The target is a gamma-glutamylcyclotransferase family protein from Paenibacillus.

Target sequence: MPRGENPIWVFVYGTLLPGEINHGVLSPHALEWWPGAVRGHLVDVGPYPALVPGTDGRVTGQWVRIAPEGLRPLDELELFRGIEEPNEYERVWIKDLETGRAGWTYVWPDDRGFAVIPGGDWPSYRTARGEAKQVFRPGYLQF

Starting binder: MTRRLTDEEATAAMEALDAILERRGLTYADLLEAVETGALPGLAPSERYPNVTRFVLRVRGVRYAFNLRRSPDGSDFQLSQPQEVDDDDLR

In silico complex, binder last:
């Protein structure tokens, strides 16, 4: 069988990042990691973010080269079933805003009315938000 | 008819499209215009996603349908997973 000529790169920006709750879905398939960024903004869905791509803004994350078998577990996590299917996230082709590295990522086509995450960096936002919630937001959970 | 690609085939098709666009100095907006003017073969519009335009390119002897999503404000584009198209689907 020929070797795969096609590295598969995925941009991750949320719960799949190192230190985040779903990283273990990705890490068995990850071959290398590089810092990266894409145009767009993140929105705060609560337990996780969503990338809304665009022509401005900046979202910080990681490019991960994966073994090809690793893409299906990511599709399953993000509830991407294919073109013309009901999907939670759409899997799209995107490019790094500085290096031009290209690959797949999981997006919402629009913000669905959720608030923008300032700064476009989920781990920093989640950590700060968690601390703020512990101090100021016992009533938030009563919505 | 379109056919589902493996993840490796889909990735290769997207990389090949990017190489063509870079080599020719073309943008996704240029692709949309080419479909609209008949310079590229199109497929039937998506019934589920009306802001998706479908077009066909032959890359290394294989015909691929690419799915070009326009953002709601029309200012940006994303490409979704491509599919293989057999000869009977071309016009």
């Amino acid at each position: 069988m020929p070797r795969g000529e096609n590295p598969i790169w995925v941009f991750v920006y949320g719960t799949l990042l190192p230190g985040e709750i779903n990283h273990g879905v990705l890490s068995p398939h990850a071959l290398e990691w590089w810092p990266g960024a894409v145009r767009g903004h993140l929105v705060d869905v609560g337990p996780y973010p969503a990338l809304v791509p665009g022509t401005d803004g900046r979202v910080t994350g990681q490019w991960v080269r994966i073994a090809p078998e690793g893409l299906r577990p990511l599709d399953e996590l993000e509830l991407f079933r294919g073109i013309e299917e009901p999907n939670e996230y759409e899997r799209v082709w995107i490019k790094d805003l500085e290096t031009g590295r290209a690959g797949w990522t999981y997006v919402w086509p629009d913000d669905r009315g959720f608030a923008v995450i300032p700064g476009g960096d989920w781990p920093s936002y989640r950590t700060a938000r968690g601390e703020a919630k512990q101090v100021f937001r016992p009533g938030y959970l009563q919505f | 008819m379109t056919r589902r690609l493996t993840d490796e085939e889909a990735t290769a098709a997207m990389e090949a499209l990017d190489a063509i666009l870079e080599r020719r100095g073309l943008t996704y907006a240029d692709l949309l215009e080419a479909v609209e003017t008949g310079a590229l073969p199109g497929l039937a519009p998506s019934e589920r996603y009306p802001n998706v335009t479908r077009f066909v390119l032959r890359v290394r002897g294989v015909r691929y349908a690419f799915n070009l999503r326009r953002s709601p404000d029309g200012s940006d584009f994303q490409l979704s997973q491509p599919q293989e198209v057999d000869d009977d689907d071309l016009r």

All structures here are computed, and every effect on binding is a prediction that no experiment has tested.

What happens if the binder takes E to R at position 47, L to Y at 79 and Q to P at 81? The design ranks higher than the start and becomes the current lead. In a binder loop, P81 trades a hydrogen bond to target R91 for packing against target F80, R91 and W104. R47 gains a backbone hydrogen bond to target E84, and removing a negative charge near that glutamate may also help. Y79 keeps the backbone pairing with target W93.

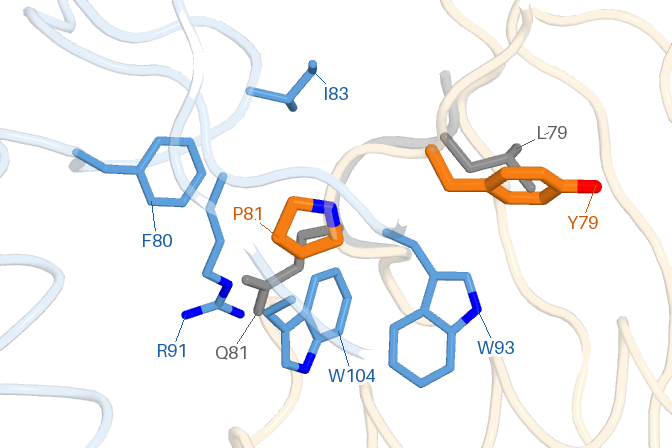
Q to P at position 81 and L to Y at 79, with old side chains gray, new ones orange and target residues, including F80, R91 and W93, blue. Dashes in these pictures mark polar contacts in a single prediction; the discussion ignores those that don't recur across predictions.

How about T to W at position 11, M to Y at 14, N to V at 67 and Q to Y at 83? Predicted binding is far weaker, and the binder sits differently. Its first helix had rested positions 11 and 14 against target W93 and W104; now W11 meets target M1 and R72, and Y14 meets target M1 and P2. The rings may be too bulky for the original site.

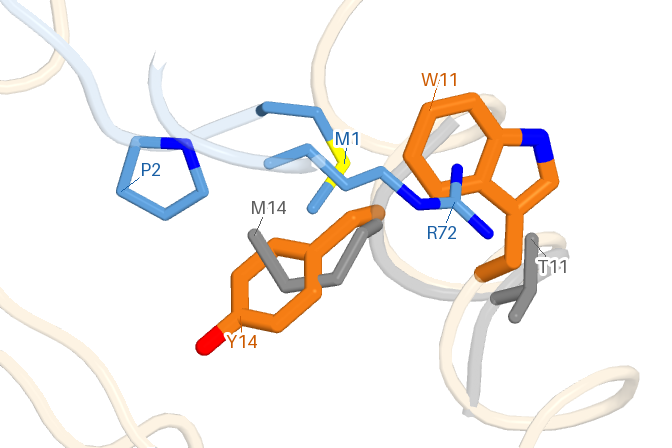
T to W at position 11 and M to Y at 14 near target M1, P2 and R72, with the old binder overlaid on the new pose.

What follows from M to F at position 14, D to V at 18, S to A at 46 and R to A at 47? This design scores far below the current lead. It has no reliable placement, so only the old contacts offer clues. Valine cannot reproduce D18's hydrogen bond to target W93 or salt bridge to target K95, and A46 lacks the hydroxyl for bonding to target E84.

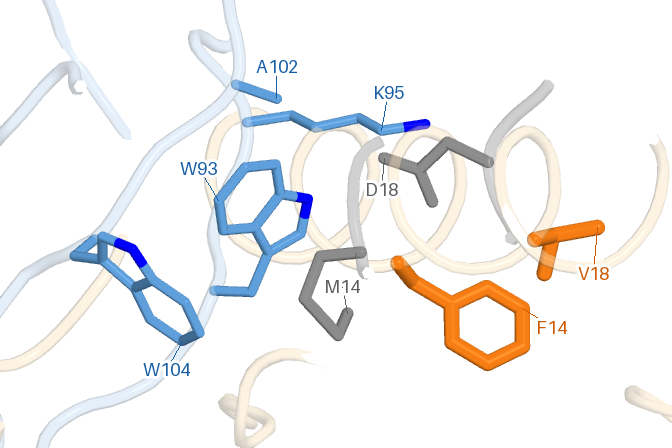
M to F at position 14 and D to V at 18, overlaid on the earlier pose near target W93, K95 and W104.

Where do E to F at position 8, R to N at 48, S to Y at 80 and P to W at 81 leave the binder? It ranks lower, so the edits are dropped. F8 touches target N6 in place of P68, and N48 bonds to the target's E84 and E85 backbone but stops packing against E85. Y80 and W81 both find target surface to cover, which shows that added packing need not improve a design.

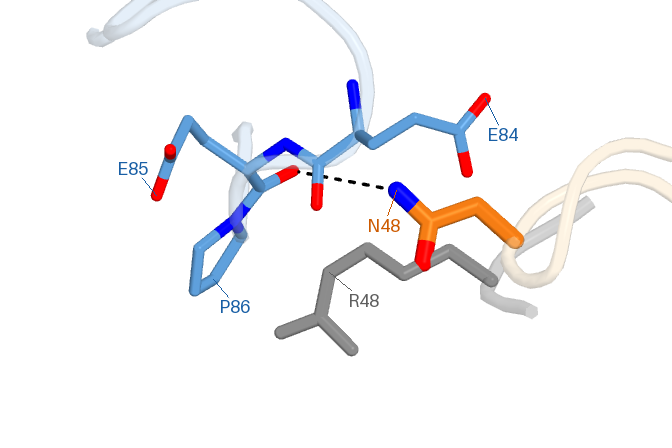
R to N at position 48 beside target E84, E85 and P86.

What do T to N at position 11, M to L at 14 and S to G at 80 do? Together they are predicted to strengthen binding, and this becomes the current lead. N11 keeps threonine's contacts with target I8, W93 and W104 and adds a hydrogen bond to the backbone of target P7. L14 still lies against the tryptophans. G80 gives up contact with target I83 but pairs backbone to backbone with target R91, perhaps because glycine lets the chain bend more freely.

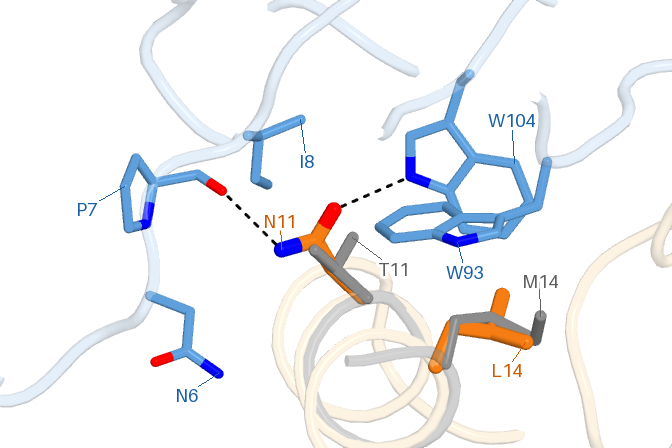
T to N at position 11 and M to L at 14 near target P7, W93 and W104.

How does the binder fare with L to K at position 14, E to D at 15, S to E at 46 and Y to L at 49? It ranks far lower, with no dependable bound arrangement. Plausibly, K14 brings a charge against target W93 and W104, while E46 repels target E84. L49 also lacks the hydroxyl that tyrosine offered target E90.

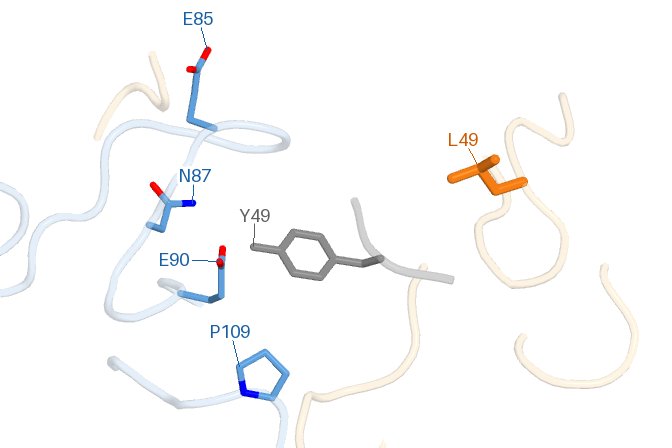
Y to L at position 49, overlaid on the earlier pose near target E90 and P109.

And with D to Y at position 7, N to V at 11 and S to R at 46? The edits are predicted to destabilize the complex greatly, and the binder's position is uncertain. Tyrosine cannot replace D7's salt bridge to target R91, and a valine side chain cannot supply N11's hydrogen bonds to target P7 and W104. Either loss could contribute.

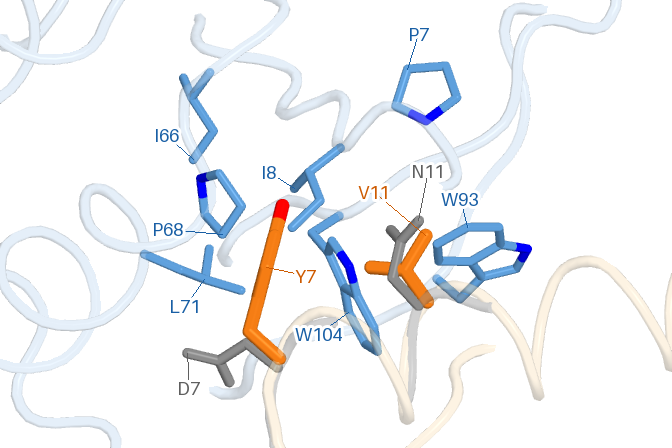
D to Y at position 7 and N to V at 11, overlaid on the earlier pose near target P7, L71 and W104.

What comes of D to K at position 7, Q to K at 78 and Q to D at 83? Predicted binding is much weaker, and no trustworthy placement emerges. In the current lead, D7 lies near the target's negative D75, which might seem to invite a lysine. But it also pairs with the target's positive R91, so reversing the charge may turn that attraction into repulsion.

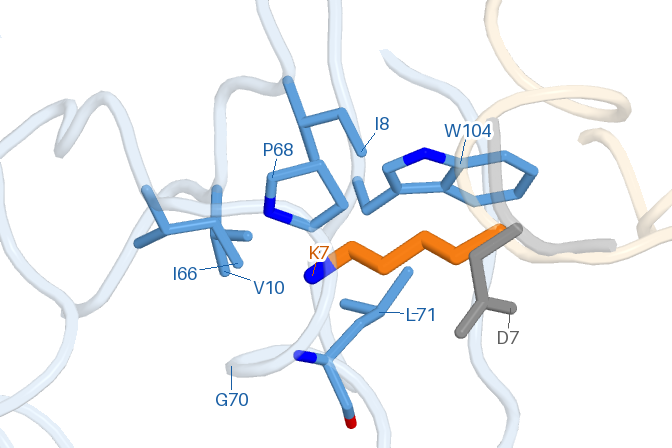
D to K at position 7, overlaid on the earlier pose near target P68 and L71.

What about S to H at position 46, R to H at 47 and Q to I at 78? The design ranks about level with the current lead, which stays. Both histidines lie against target E84, and H47 hydrogen bonds to it, so the loop remains engaged. I78 preserves the packing and backbone bond with target W93, suggesting that neither requires glutamine.

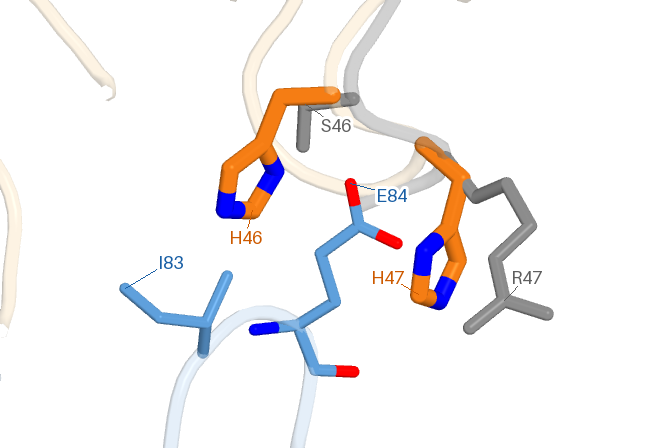
S to H at position 46 and R to H at 47 beside target I83 and E84.

How do V to R at position 62, N to H at 67, R to Y at 69 and Q to F at 78 affect the complex? They are predicted to stabilize it, and the design becomes the current lead. The edited residues' contacts hardly explain why: H67 still meets target I83, F78 still meets target W93, Y69 only grazes target P109, and R62 has no lasting partner. An aromatic ring may suit W93 better. Elsewhere, binder D18 gains a salt bridge to target K95, while binder S75 and Y79 bond to the target backbone at G54 and E84, respectively.

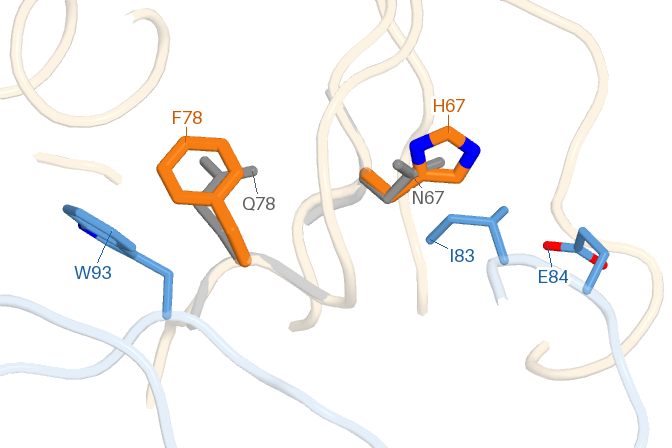
Q to F at position 78 and N to H at 67 with target I83, E84 and W93.

What is the effect of E to D at position 8, N to K at 11 and L to I at 14? The design scores far below the current lead. K11 still reaches target P7 but loses the hydrogen bond to target W104, D8 shifts from target P68 to N6, and I14 keeps leucine's partners. Binder D7 also loses its salt bridge to target R91, and binder D18 its bond to target W93, suggesting a less well seated helix.

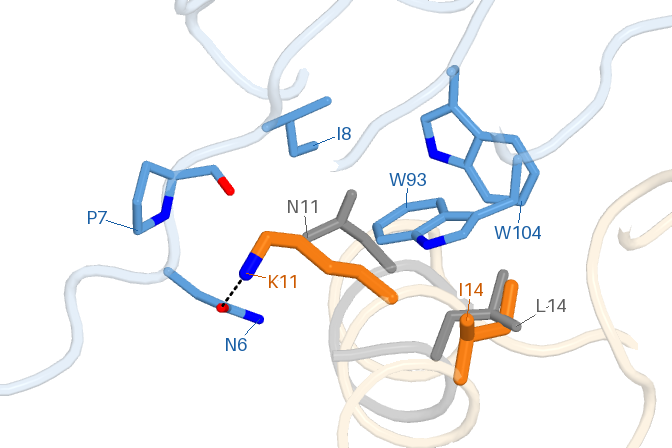
N to K at position 11 and L to I at 14 near target N6, W93 and W104.

What if the edits are T to P at position 2, R to A at 63 and D to A at 89? Predicted binding is essentially unchanged, and they are not kept. None of these positions holds a steady contact with the target before or after, which probably explains the tolerance.

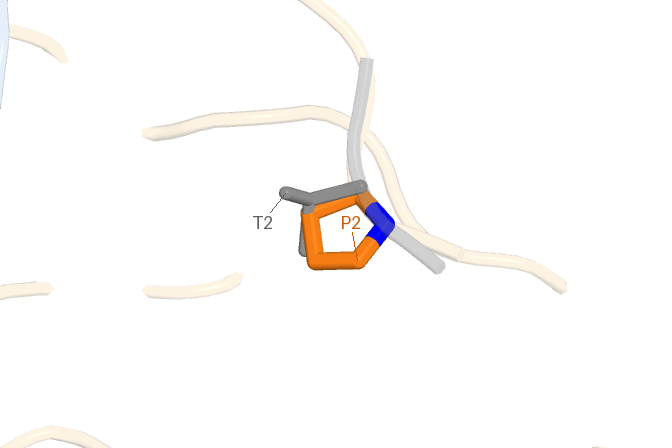
T to P at position 2, with no target residue close enough to draw.

Where does a design with L to M at position 14, L to K at 57 and Q to E at 83 land? It scores about even with the current lead and does not replace it. M14 covers target W93 and W104 as leucine does, while K57 and E83 make no lasting target contact. Packing against target W93 is lost at binder F78 and gained at binder D18.

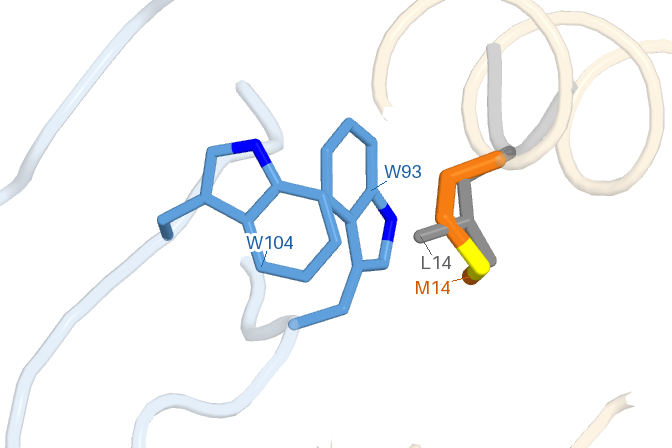
L to M at position 14 against target W93 and W104.

What do A to V at position 10, D to Y at 18, F to V at 77 and F to M at 78 bring? They are predicted to weaken binding sharply. Although V10 now rests against target W104, Y18 exchanges polar bonds to target W93 and K95 for packing against W93 alone. V77 no longer reaches target P53, M78 keeps only its backbone bond to target W93, and binder D7 loses its salt bridge. Both helix and strand appear to suffer.

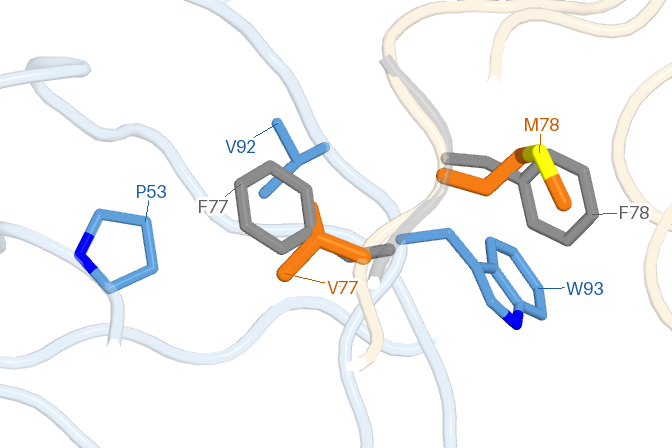
F to V at position 77 and F to M at 78 near target P53, V92 and W93.

How does L to M at position 14 do alongside V to A at 56 and Q to E at 83? The ranking barely moves, and the current lead stands. M14 again lies against target W93 and W104, A56 has no steady target partner, and E83 now touches target I83 without evident benefit. Methionine and leucine look interchangeable here.

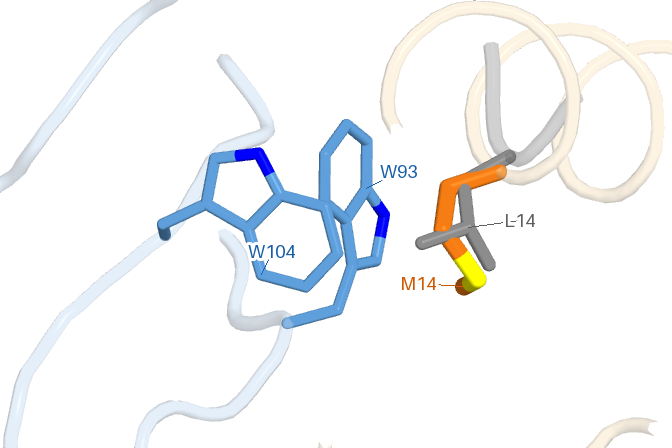
L to M at position 14 beside target W93 and W104.

What results from E to V at position 15, H to K at 67, F to A at 77 and P to W at 81? This design ranks far lower. K67 trades packing against target I83 for a salt bridge to target E84, while V15 adds contact with target N6 and W81 with target R91. A77, however, loses target P53 and V92 altogether, and uncovering that hydrophobic patch may outweigh the gains.

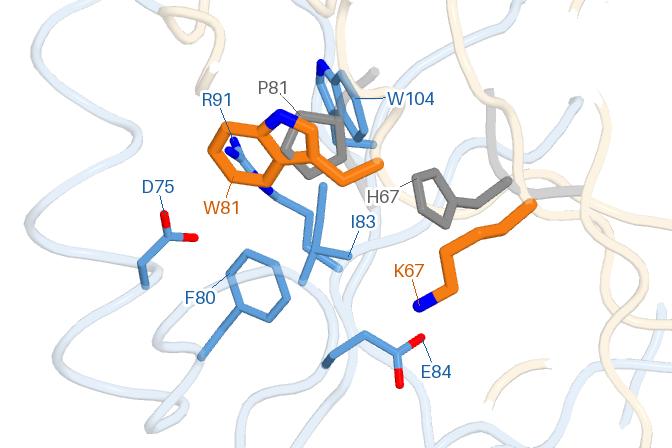
P to W at position 81 and H to K at 67 near target F80, I83, E84 and R91.

How do N to Q at position 11, R to Q at 47, Y to R at 49 and Q to L at 83 play out? Predicted binding is weaker. The longer Q11 keeps the bond to target P7 but loses the one to W104. R49 forms a salt bridge with target E90, yet Q47 only brushes target E84, and binder R48 loses hydrogen bonds to target E84 and E85. The new charge pair apparently cannot compensate.

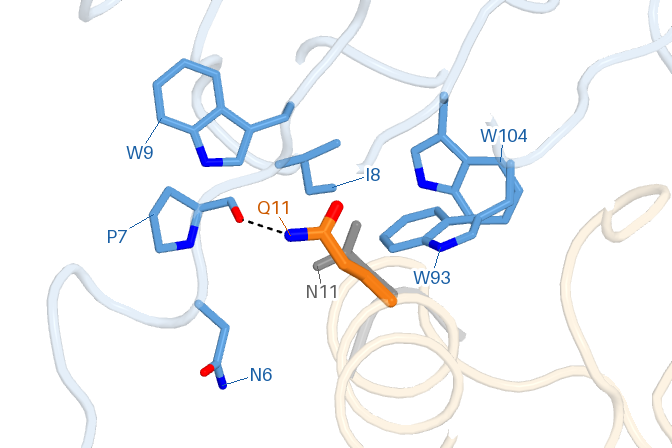
N to Q at position 11 near target P7, I8, W93 and W104.

What happens with D to L at position 7, N to V at 11, F to E at 77 and F to L at 78? The design scores far below the current lead. L7 nestles against target I8, P68 and L71 but forfeits the salt bridge to R91, and V11 loses asparagine's hydrogen bonds. E77 brings a charge to target P53 and loses V92, while L78 keeps its contacts with target W93. Matching polarity site by site seems to matter more than adding hydrophobic contact.

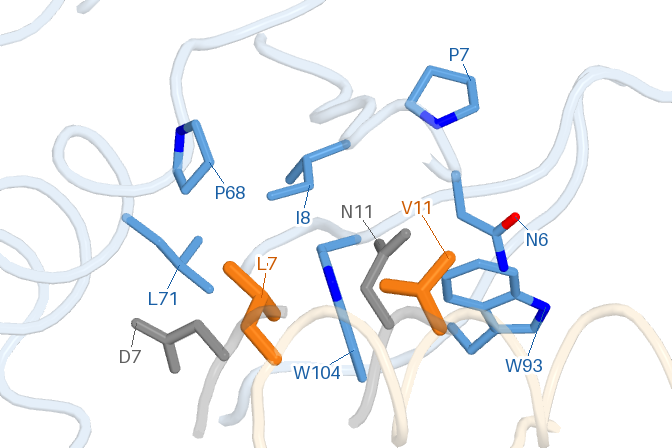
N to V at position 11 and D to L at 7 near target I8, P68, L71 and W93.

And what of L to M at position 14, I to E at 20 and A to P at 44? Predicted binding stays about the same, so the current lead is retained. M14 keeps contact with target W93 and W104, and neither E20 nor P44 engages the target steadily. Binder F78 stops packing against target W93, at no apparent cost.

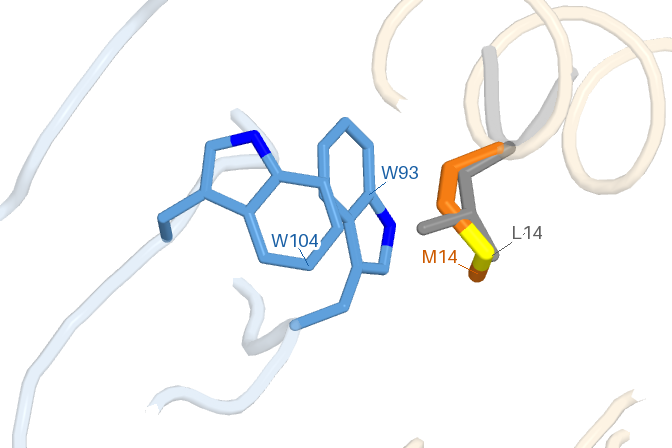
L to M at position 14 with target W93 and W104.

The best design overall ranks far higher than the start and has a confidently predicted interface. Its changed residues are N11, L14, R47, R62, H67, Y69, F78, Y79, G80 and P81.

Final binder: MTRRLTDEEANAALEALDAILERRGLTYADLLEAVETGALPGLAPSRRYPNVTRFVLRVRGRRYAFHLYRSPDGSDFFYGPPQEVDDDDLR

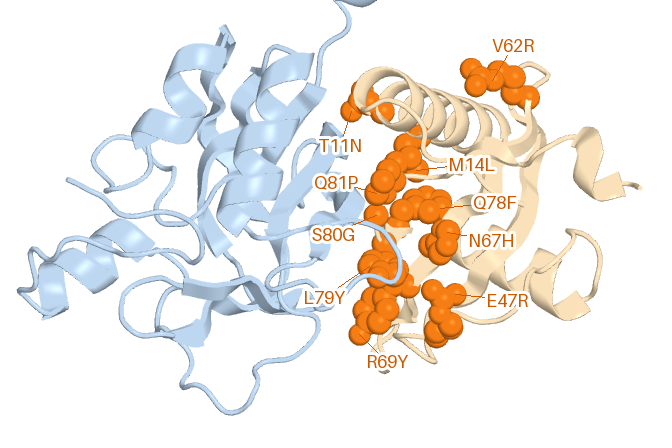
The final complex, with the target pale blue, the binder pale orange and side chains that differ from the start as orange spheres.

So what does this target want from a binder? Since the edits come in groups, preferences at single positions are inferences. On the binder's first helix, the predictions favor leucine or methionine at 14 against target W93 and W104, a compact hydrogen-bonding asparagine at 11, and aspartates at 7 and 18 for target R91 and K95. Further along, they favor a large hydrophobic residue like F77 over target P53 and V92, backbone pairing from positions 78 and 80 to target W93 and R91, and glycine and proline at 80 and 81. The binder loop from 46 to 49 does best with polar groups for target E84, E85 and E90, with some latitude at 46 and 47.

The predictions argue against bulky rings or lysine at binder positions 11 and 14, tryptophan at 81, a small or charged residue at 77, and giving up the helix's hydrogen bonds and salt bridges for extra hydrophobic packing.